Designing an antibody against a ferredoxin

An arginine stood out from a loop of our target, right beside a cysteine, and several residues of the starting antibody converged on it. The target was a ferredoxin from Desulfobacteraceae, a protein that binds a 4Fe-4S cluster, and the binder was an Fv. Every structure and outcome here came from computer prediction, and no affinity was measured.

Target sequence: MIKHGKPVIDLSECVLCDICVELCPDVFIKNSSDYIEVSENVEQLLYDDHGNLINPSLLEDIKDAIKTCRGDCISWDEKTETKSV

Starting antibody: VH: DVQLQESGPSLVKPSQTLSLTCSVTGDSKGAGSLSWIRKFPGNRLEYMGYVTNKGKTYYNPSLKSRISITRDTSKNQYYLDLNSVTTEDTATYYCANANLEYWGQGTLVTVSA VL: DIVLTQSPATLSVTPGNSVSLSCRASQSVDRFLHWYQQKSHESPRLLIKYAYMLESGIPSRFRGRGRGTRFRLSINSVETEDFGMYFCQQFDSFPDTFGGGTKLEIK

Structure prediction before any mutation:
């Protein structure tokens, strides 16, 4: 897992195994149609206002979800830092 | 609830292809992917492989040249083909969902001349 | 393949007593290990997920612990319905593998 970023899910590849929801329920959430979504708050759960990682255990749970996904449908969307500012 | 049921012949001759069907009914949750597992006499379990909702397959390397797992999305059925069987393939065969939470009842297949 | 070794092979217990079953992995599987119960003529039943998490509908007398290479399933105050086979399963590294099982039988 690279430093700054967030998980994203390709629902077209999801096999609904629910491993990600069970490992990391604060991040991977079932909606009313039983599809899995990434929480809108994931970046606030992981990082402070300056982009520092504040929840390393949650990051490890996300990595576990990526590793064990039976559909291989979860990936890490790495943010590109803008250094000029 | 998801319900899984295996069906197929209970007796297969050596060198033939063992062919089984898993029918999935009930809640569509977990129905997009399916695993096959077998239990040998003496209680040894072997994970055989799985197929995803897009048809991608993952096979146990011990079976890779002999195994085929396919699906028919219109019937919500999944198929196991195991080629060139021997008496060592005698086992109870189970289908299960992707995370092995729901299992079928199993079907005993005997390979005998 | 990751080898899971379960011990003991058979465990005789009087109802009301407590037991602990062992599963040992040939390499670390972290917490990606499940426990199953299988009674005669039935399919496996998931009991414990991720080494410690009780599956819905499973009585609280079942408890899992461990991480890495050493895992235990405890049954506090065994009931007559608990007799049968118990299997561990790892899903850290494909192919998934199972332990050889522990038979829990009445003493």

Numbering ran sequentially along each chain. That arginine was the target's Arg70, and the site also took in the loop around Val15 and helical patches around Leu23 and Asp64. Each mutant was built from, and compared with, the best design so far, which I call the parent sequence.

We began with heavy-chain K29L and N53D and light-chain Y50D. Lys29 had grazed the target's Leu16, Asn53 had hydrogen-bonded to its Cys14 backbone, and Tyr50 had lain against Ile19, Glu22 and Leu23, bonding to Glu22. What these edits did to predicted binding was weaken it greatly, and the parent stayed. No reliable pose emerged. Placing an aspartate beside Glu22 may have caused repulsion, though any of the edits could have contributed.

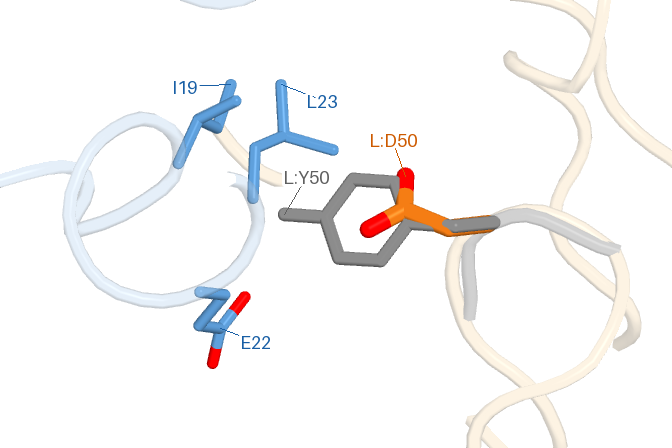
Light-chain Y50D laid onto the parent's pose near Ile19, Glu22 and Leu23, with the old side chain gray, the new one orange and target residues blue. Only one of the repeated predictions is pictured each time, with dashes for its possible hydrogen bonds; some don't hold up in repeat predictions, and the text doesn't count them.

Next came heavy-chain G32R and S33A, in CDR-H1. Gly32 had made no lasting contact, while Ser33 had rested on the target's Val15. The mutant was predicted to associate far more readily, and it became the parent sequence. Arg32 hydrogen-bonded to the Cys14 backbone and lay across Val15 and Leu16, and Ala33 still touched Val15. Heavy-chain Lys29 settled against the target's Leu16, Ser33 and Tyr35, although heavy-chain Asn99 left Ile19. Arginine probably suited this loop by offering a long nonpolar stalk with a hydrogen-bonding tip.

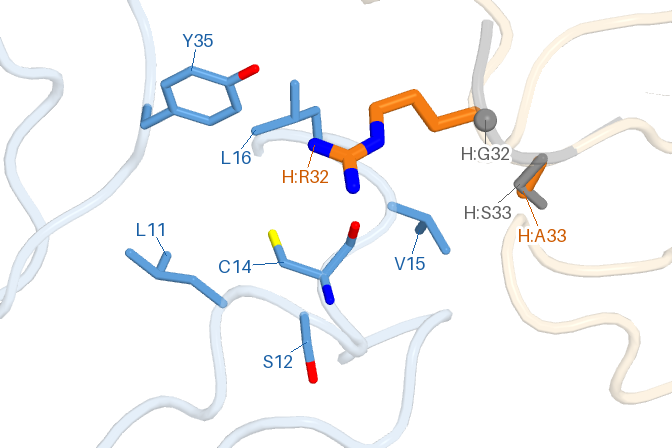
Heavy-chain G32R and S33A beside the target's Cys14, Val15, Leu16 and Tyr35.

Light-chain F32H and L33F followed, in CDR-L1. Phe32 had touched the target's Leu23, Asp64, Lys67 and Thr68, whereas Leu33 had no steady partner. Computed binding after these edits was about the same, so the parent was kept. His32 held all those contacts but Lys67, and Phe33 stayed off the target. Two salt bridges elsewhere lapsed, yet the smaller ring apparently covered the patch adequately.

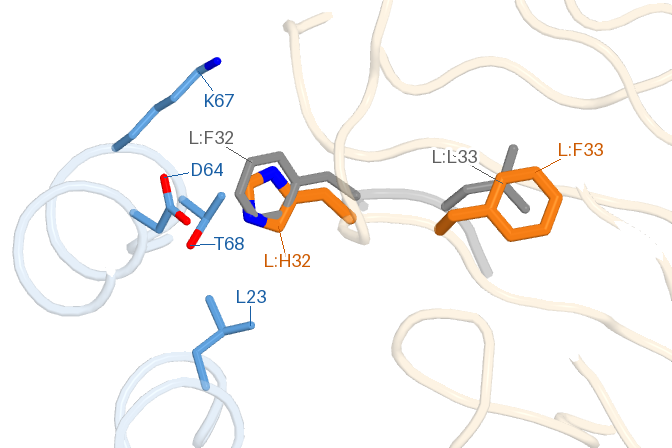
Light-chain F32H and L33F, with the target's Leu23, Asp64, Lys67 and Thr68.

Another mutant combined heavy-chain K56E with light-chain R31Y and D96P. Each old residue had formed salt bridges with the target: Lys56 with Glu13, Arg31 with Asp61 and Asp64, and Asp96 with Arg70. The modelled effect was to weaken binding sharply, and we kept the parent. The complex had no dependable pose. Removing all those charge pairs, while turning a glutamate toward Glu13, was probably too much at once.

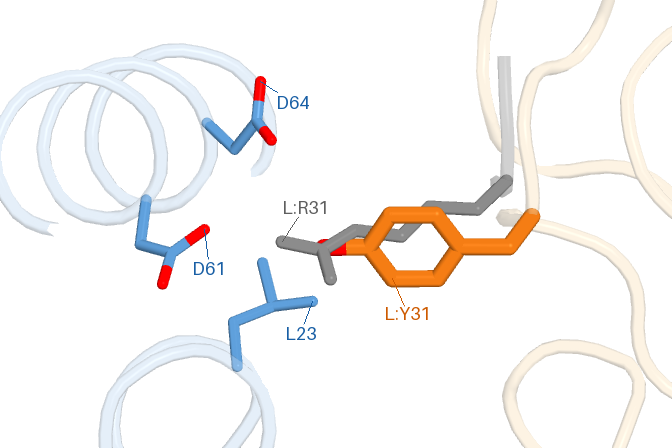
Light-chain R31Y near the target's Leu23, Asp61 and Asp64.

Then came heavy-chain K54S and light-chain D96E. Lys54 had leaned on the target's Ser12 and Glu13, and Asp96 had paired with Arg70. This mutant was expected to associate about as readily as the parent sequence, which remained. Ser54 hydrogen-bonded to Glu13, and Glu96 preserved the salt bridge, suggesting that either length of acid could serve Arg70.

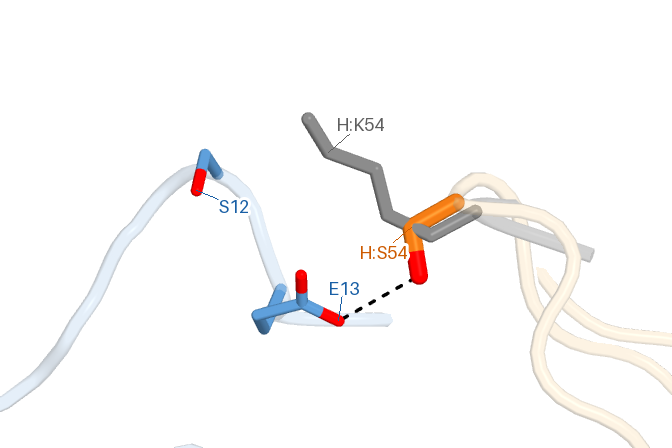
Heavy-chain K54S next to the target's Ser12 and Glu13.

We turned to heavy-chain Y50F and Y58H with light-chain D92E. In CDR-H2, Tyr50 had pressed on the target's Arg70 and hydrogen-bonded to its backbone, and Tyr58 had bonded to Asp72. Asp92 had paired with Lys67. Predicted binding afterward was weaker, and the edits were dropped. Phe50 only brushed Arg70 and His58 lost hold of the target, while Glu92 kept its bridge. The missing tyrosine hydroxyls were the likeliest cause.

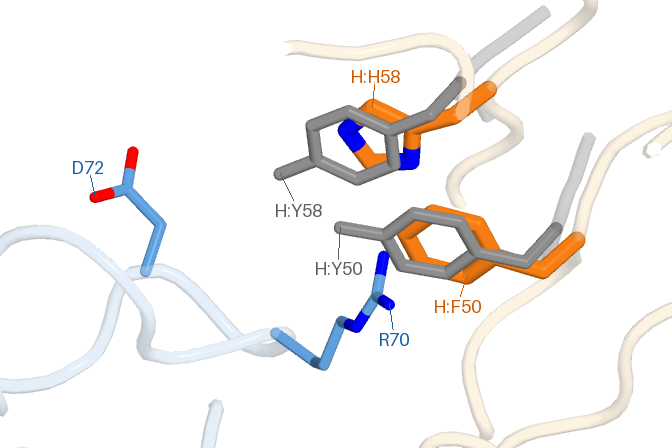
Heavy-chain Y50F and Y58H, with the target's Arg70 and Asp72.

Heavy-chain R32D was paired with light-chain D30T. Arg32 had gripped the target's Cys14, Val15 and Leu16, and Asp30 had sat near the like charge of Asp64. What the pair did to computed binding was weaken it severely, leaving the parent in place. Asp32 scarcely reached Val15 and Leu16, and Thr30 found no partner. A short acid presumably could not cover that nonpolar surface, and any relief of repulsion failed to compensate.

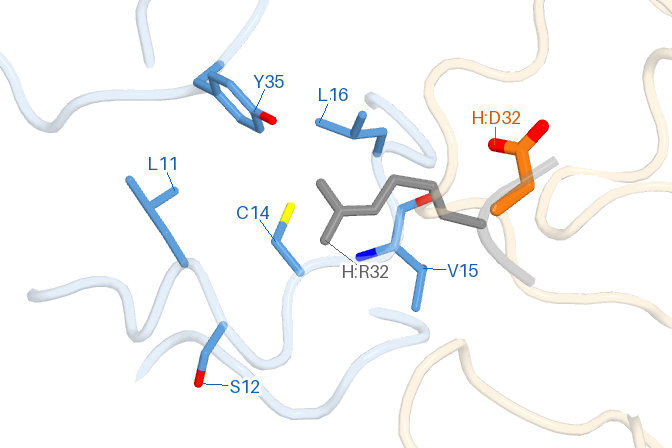
Heavy-chain R32D by the target's Cys14, Val15 and Leu16.

Heavy-chain K29R and R32G came next. Lys29 had touched the target's Leu16 and Tyr35 and bonded to its Ser33 backbone, while Arg32 had held Cys14 through Leu16. The mutant was predicted to associate less readily and was set aside. Arg29 bonded to the Asp34 backbone instead, and Gly32 hardly met Val15. An arginine at 29 seemingly could not replace the coverage both old side chains had supplied.

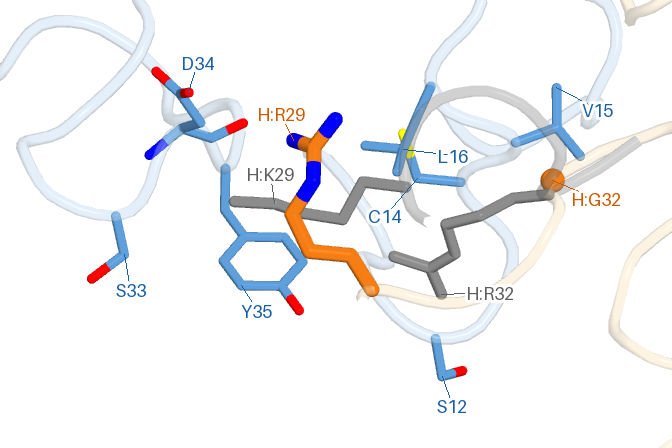
Heavy-chain K29R and R32G, with the target's Val15, Leu16, Ser33, Asp34 and Tyr35.

Another combination was heavy-chain N53V and A98D with light-chain D96Q. Asn53 by now only skimmed the target's Ser12 through Val15, Ala98 in CDR-H3 had rested on Arg70, and Asp96 had paired with it. Modelled binding after these edits was much weaker, so the parent stood. Val53 remained marginal, Asp98 touched Val15 and bonded to the Cys17 backbone, and Gln96 only grazed Arg70. The new bond probably could not repay leaving Arg70 without its countercharge.

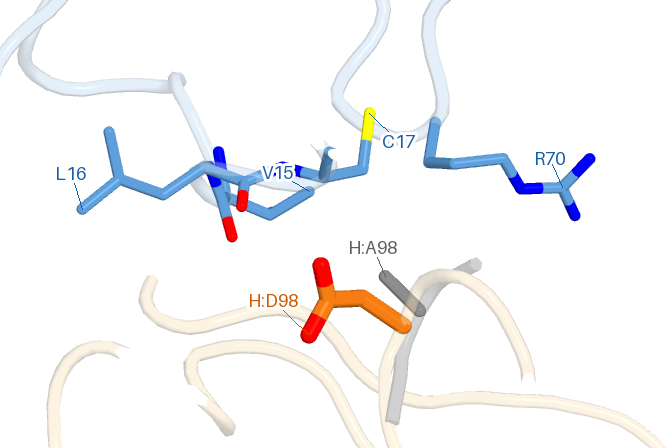
Heavy-chain A98D among the target's Val15, Leu16, Cys17 and Arg70.

Heavy-chain A33W and N99L were tried together. Ala33 had sat against the target's Val15, and Asn99 had touched Cys17 and hydrogen-bonded to its backbone. Their predicted effect was to weaken binding greatly, and neither was retained. Without a trustworthy pose, we could only suspect that tryptophan crowded a tight space, or that leucine's inability to make the side-chain hydrogen bond mattered.

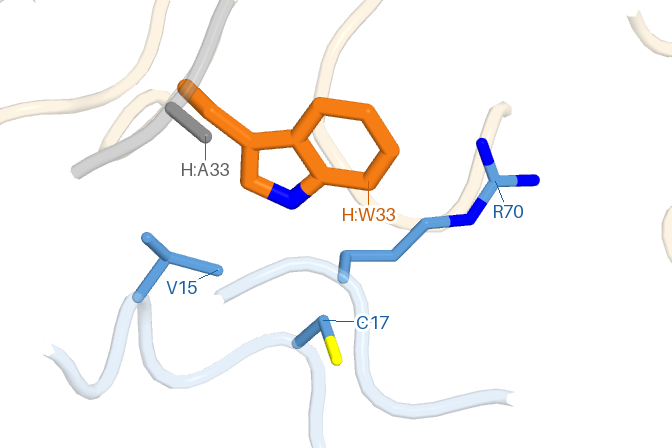
Heavy-chain A33W near the target's Val15, Cys17 and Arg70.

We then had heavy-chain N53H and light-chain F32R. Asn53 had lightly touched the target's Ser12 through Val15, and Phe32 had covered Leu23, Asp64, Lys67 and Thr68. The mutant was computed to associate about as readily as the parent sequence, which we kept. His53 bonded to the Ser12 backbone and touched Glu13 and Val15. Light-chain Arg32 paired with Asp64, but neighboring Arg31 lost both its salt bridges, so gains and losses may have cancelled.

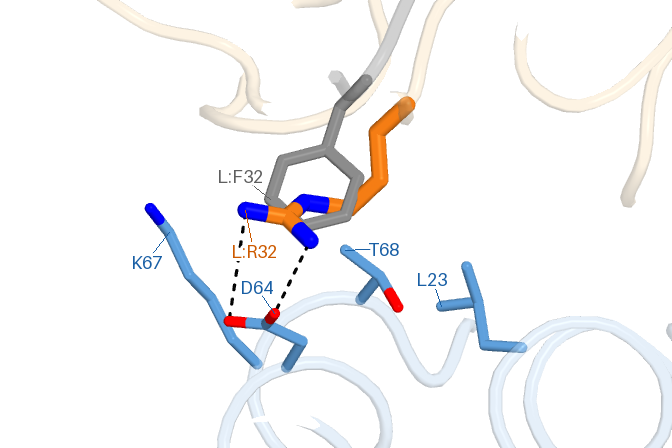
Light-chain F32R facing the target's Leu23, Asp64, Lys67 and Thr68.

Heavy-chain Y50N, N53T and Y58Q all fell in CDR-H2. The tyrosines had bonded to the target's Arg70 backbone and Asp72, with Asn53 at the edge of contact. Expected binding after these edits was weaker, and the parent carried on. None of the new residues held a steady contact, and heavy-chain Ala98 slipped off Arg70. Polarity was apparently not enough without the reach of tyrosine.

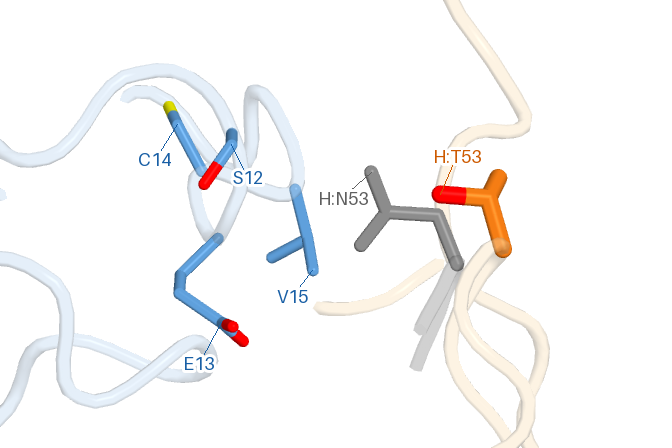
Heavy-chain N53T beside the target's Ser12, Glu13, Cys14 and Val15.

Next were heavy-chain R32Q and light-chain Y50F and F91Y. Arg32 had held the target's Cys14 through Leu16, Tyr50 had bonded to Glu22 while covering Ile19 and Leu23, and Phe91 had touched Ile19 and Thr68. What they did to modelled binding was weaken it sharply, so they were discarded. Gln32 merely brushed Val15, Phe50 kept its packing without the hydrogen bond, and Tyr91 lost Ile19. Each edit gave something up, so the blame could not be divided.

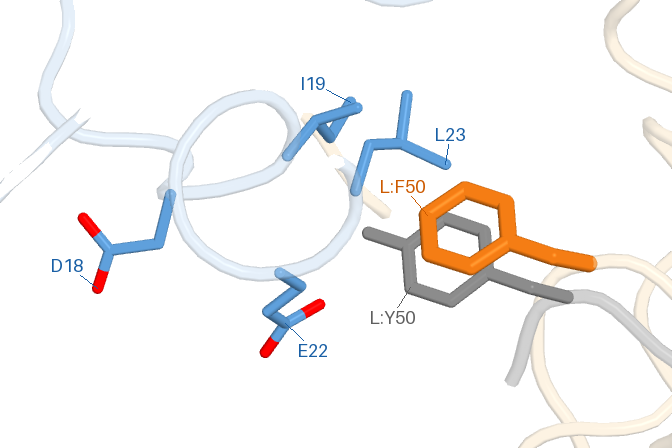
Light-chain Y50F against the target's Ile19, Glu22 and Leu23.

Heavy-chain R32L then came with light-chain R31F. The first arginine had lain along the target's Cys14, Val15 and Leu16, and the second had paired with Asp61 and Asp64. The mutant was predicted to associate far less readily, and the parent remained. Leu32 made no lasting contact, and Phe31 exchanged the salt bridges for contact with Leu23. Nonpolar character alone seemed insufficient at heavy-chain 32, though the lost bridges may also have counted.

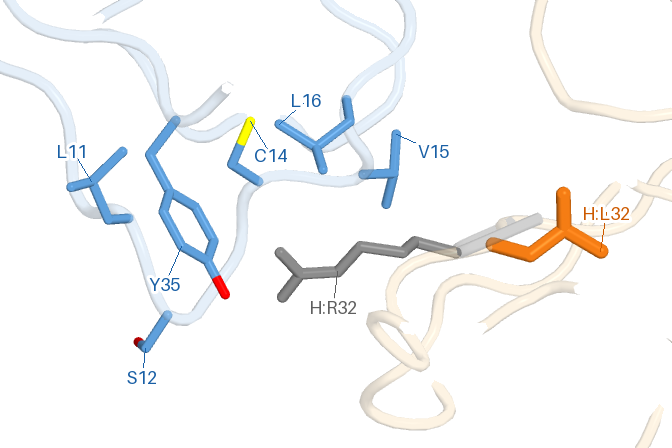
Heavy-chain R32L near the target's Cys14, Val15 and Leu16.

Heavy-chain G30R was combined with light-chain F32H and D92Y. Gly30 had no steady partner, Phe32 had covered the target's Leu23, Asp64, Lys67 and Thr68, and Asp92 in CDR-L3 had paired with Lys67. Predicted binding after these edits was stronger, and this became the parent sequence. Arg30 stayed off the target, and His32 touched Leu23 and Thr68. Tyr92 lay against Asp64 and Lys67, hydrogen-bonding to Asp64 and, through its backbone, to Lys67. That broader grip plausibly explained the gain, even as heavy-chain Arg32 lost its Cys14 bond and Lys29 left Tyr35, but no mutant isolated it.

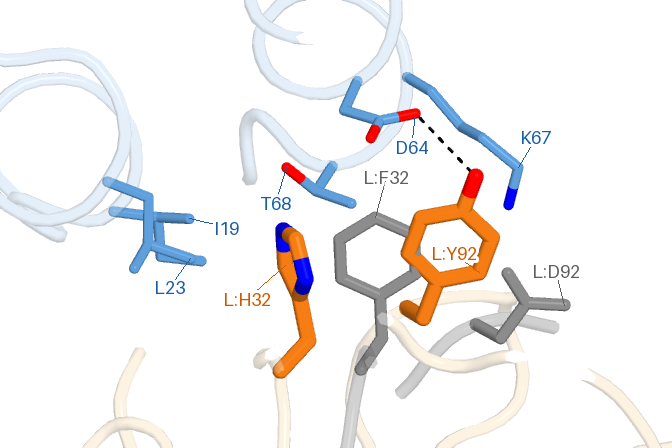
Light-chain F32H and D92Y, with the target's Leu23, Asp64, Lys67 and Thr68.

We also tried heavy-chain N53Q with light-chain L33F. Asn53 had only skimmed the target's Ser12 through Val15, and Leu33 had no steady contact. The computed effect was to strengthen binding, and both edits were carried forward. Gln53 hydrogen-bonded to the Cys14 backbone, Phe33 remained off the target, and heavy-chain Lys29 regained Tyr35. Glutamine's extra carbon may have supplied the needed reach, although an indirect contribution from Phe33 remained possible.

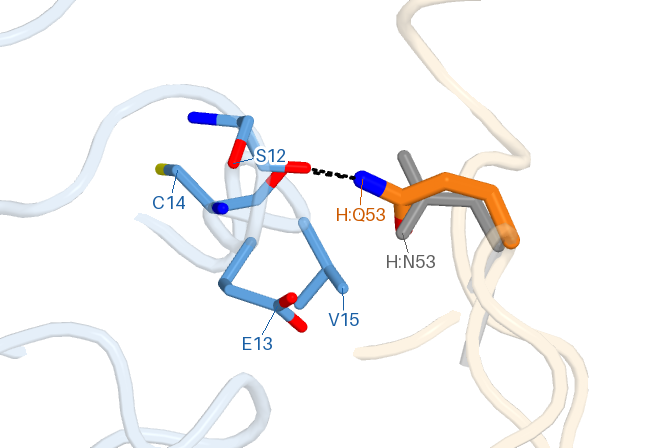
Heavy-chain N53Q beside the target's Ser12, Glu13, Cys14 and Val15.

That mutant was the best overall, with a confidently modelled interface and far stronger predicted binding than the start. It carried heavy-chain G30R, G32R, S33A and N53Q, and light-chain F32H, L33F and D92Y.

Final antibody: VH: DVQLQESGPSLVKPSQTLSLTCSVTGDSKRARALSWIRKFPGNRLEYMGYVTQKGKTYYNPSLKSRISITRDTSKNQYYLDLNSVTTEDTATYYCANANLEYWGQGTLVTVSA VL: DIVLTQSPATLSVTPGNSVSLSCRASQSVDRHFHWYQQKSHESPRLLIKYAYMLESGIPSRFRGRGRGTRFRLSINSVETEDFGMYFCQQFYSFPDTFGGGTKLEIK

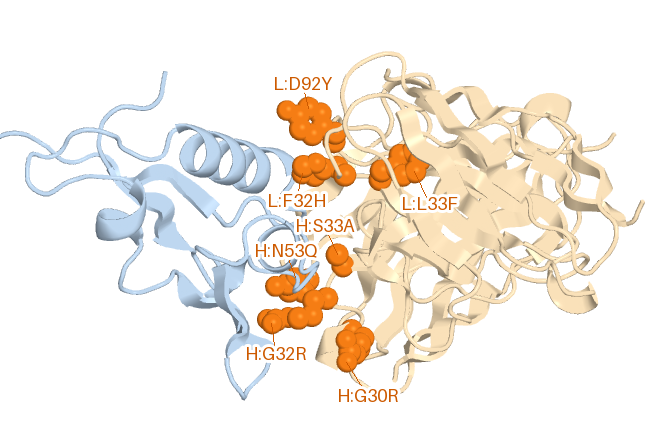
The whole final complex, target pale blue and binder pale orange, with side chains that differ from the start as orange spheres.

So what did this target want? Along its Cys14 to Leu16 loop, the predictions favored heavy-chain arginine at 32, a small residue at 33, lysine at 29 and glutamine at 53. Around its Arg70 and Asp72, they favored tyrosines at heavy-chain 50 and 58 and an acid at light-chain 96. On its helices, they favored light-chain Tyr50 and Phe91 over Ile19, and Tyr92 against Asp64 and Lys67, while light-chain 32 accepted several side chains.

They disfavored mutants that shortened heavy-chain Arg32, replaced the hydrogen-bonding tyrosines, removed the charge facing Arg70, put bulk at heavy-chain 33 or pointed an acid at the target's glutamates. Because the edits always came in groups, each of these preferences remained an inference.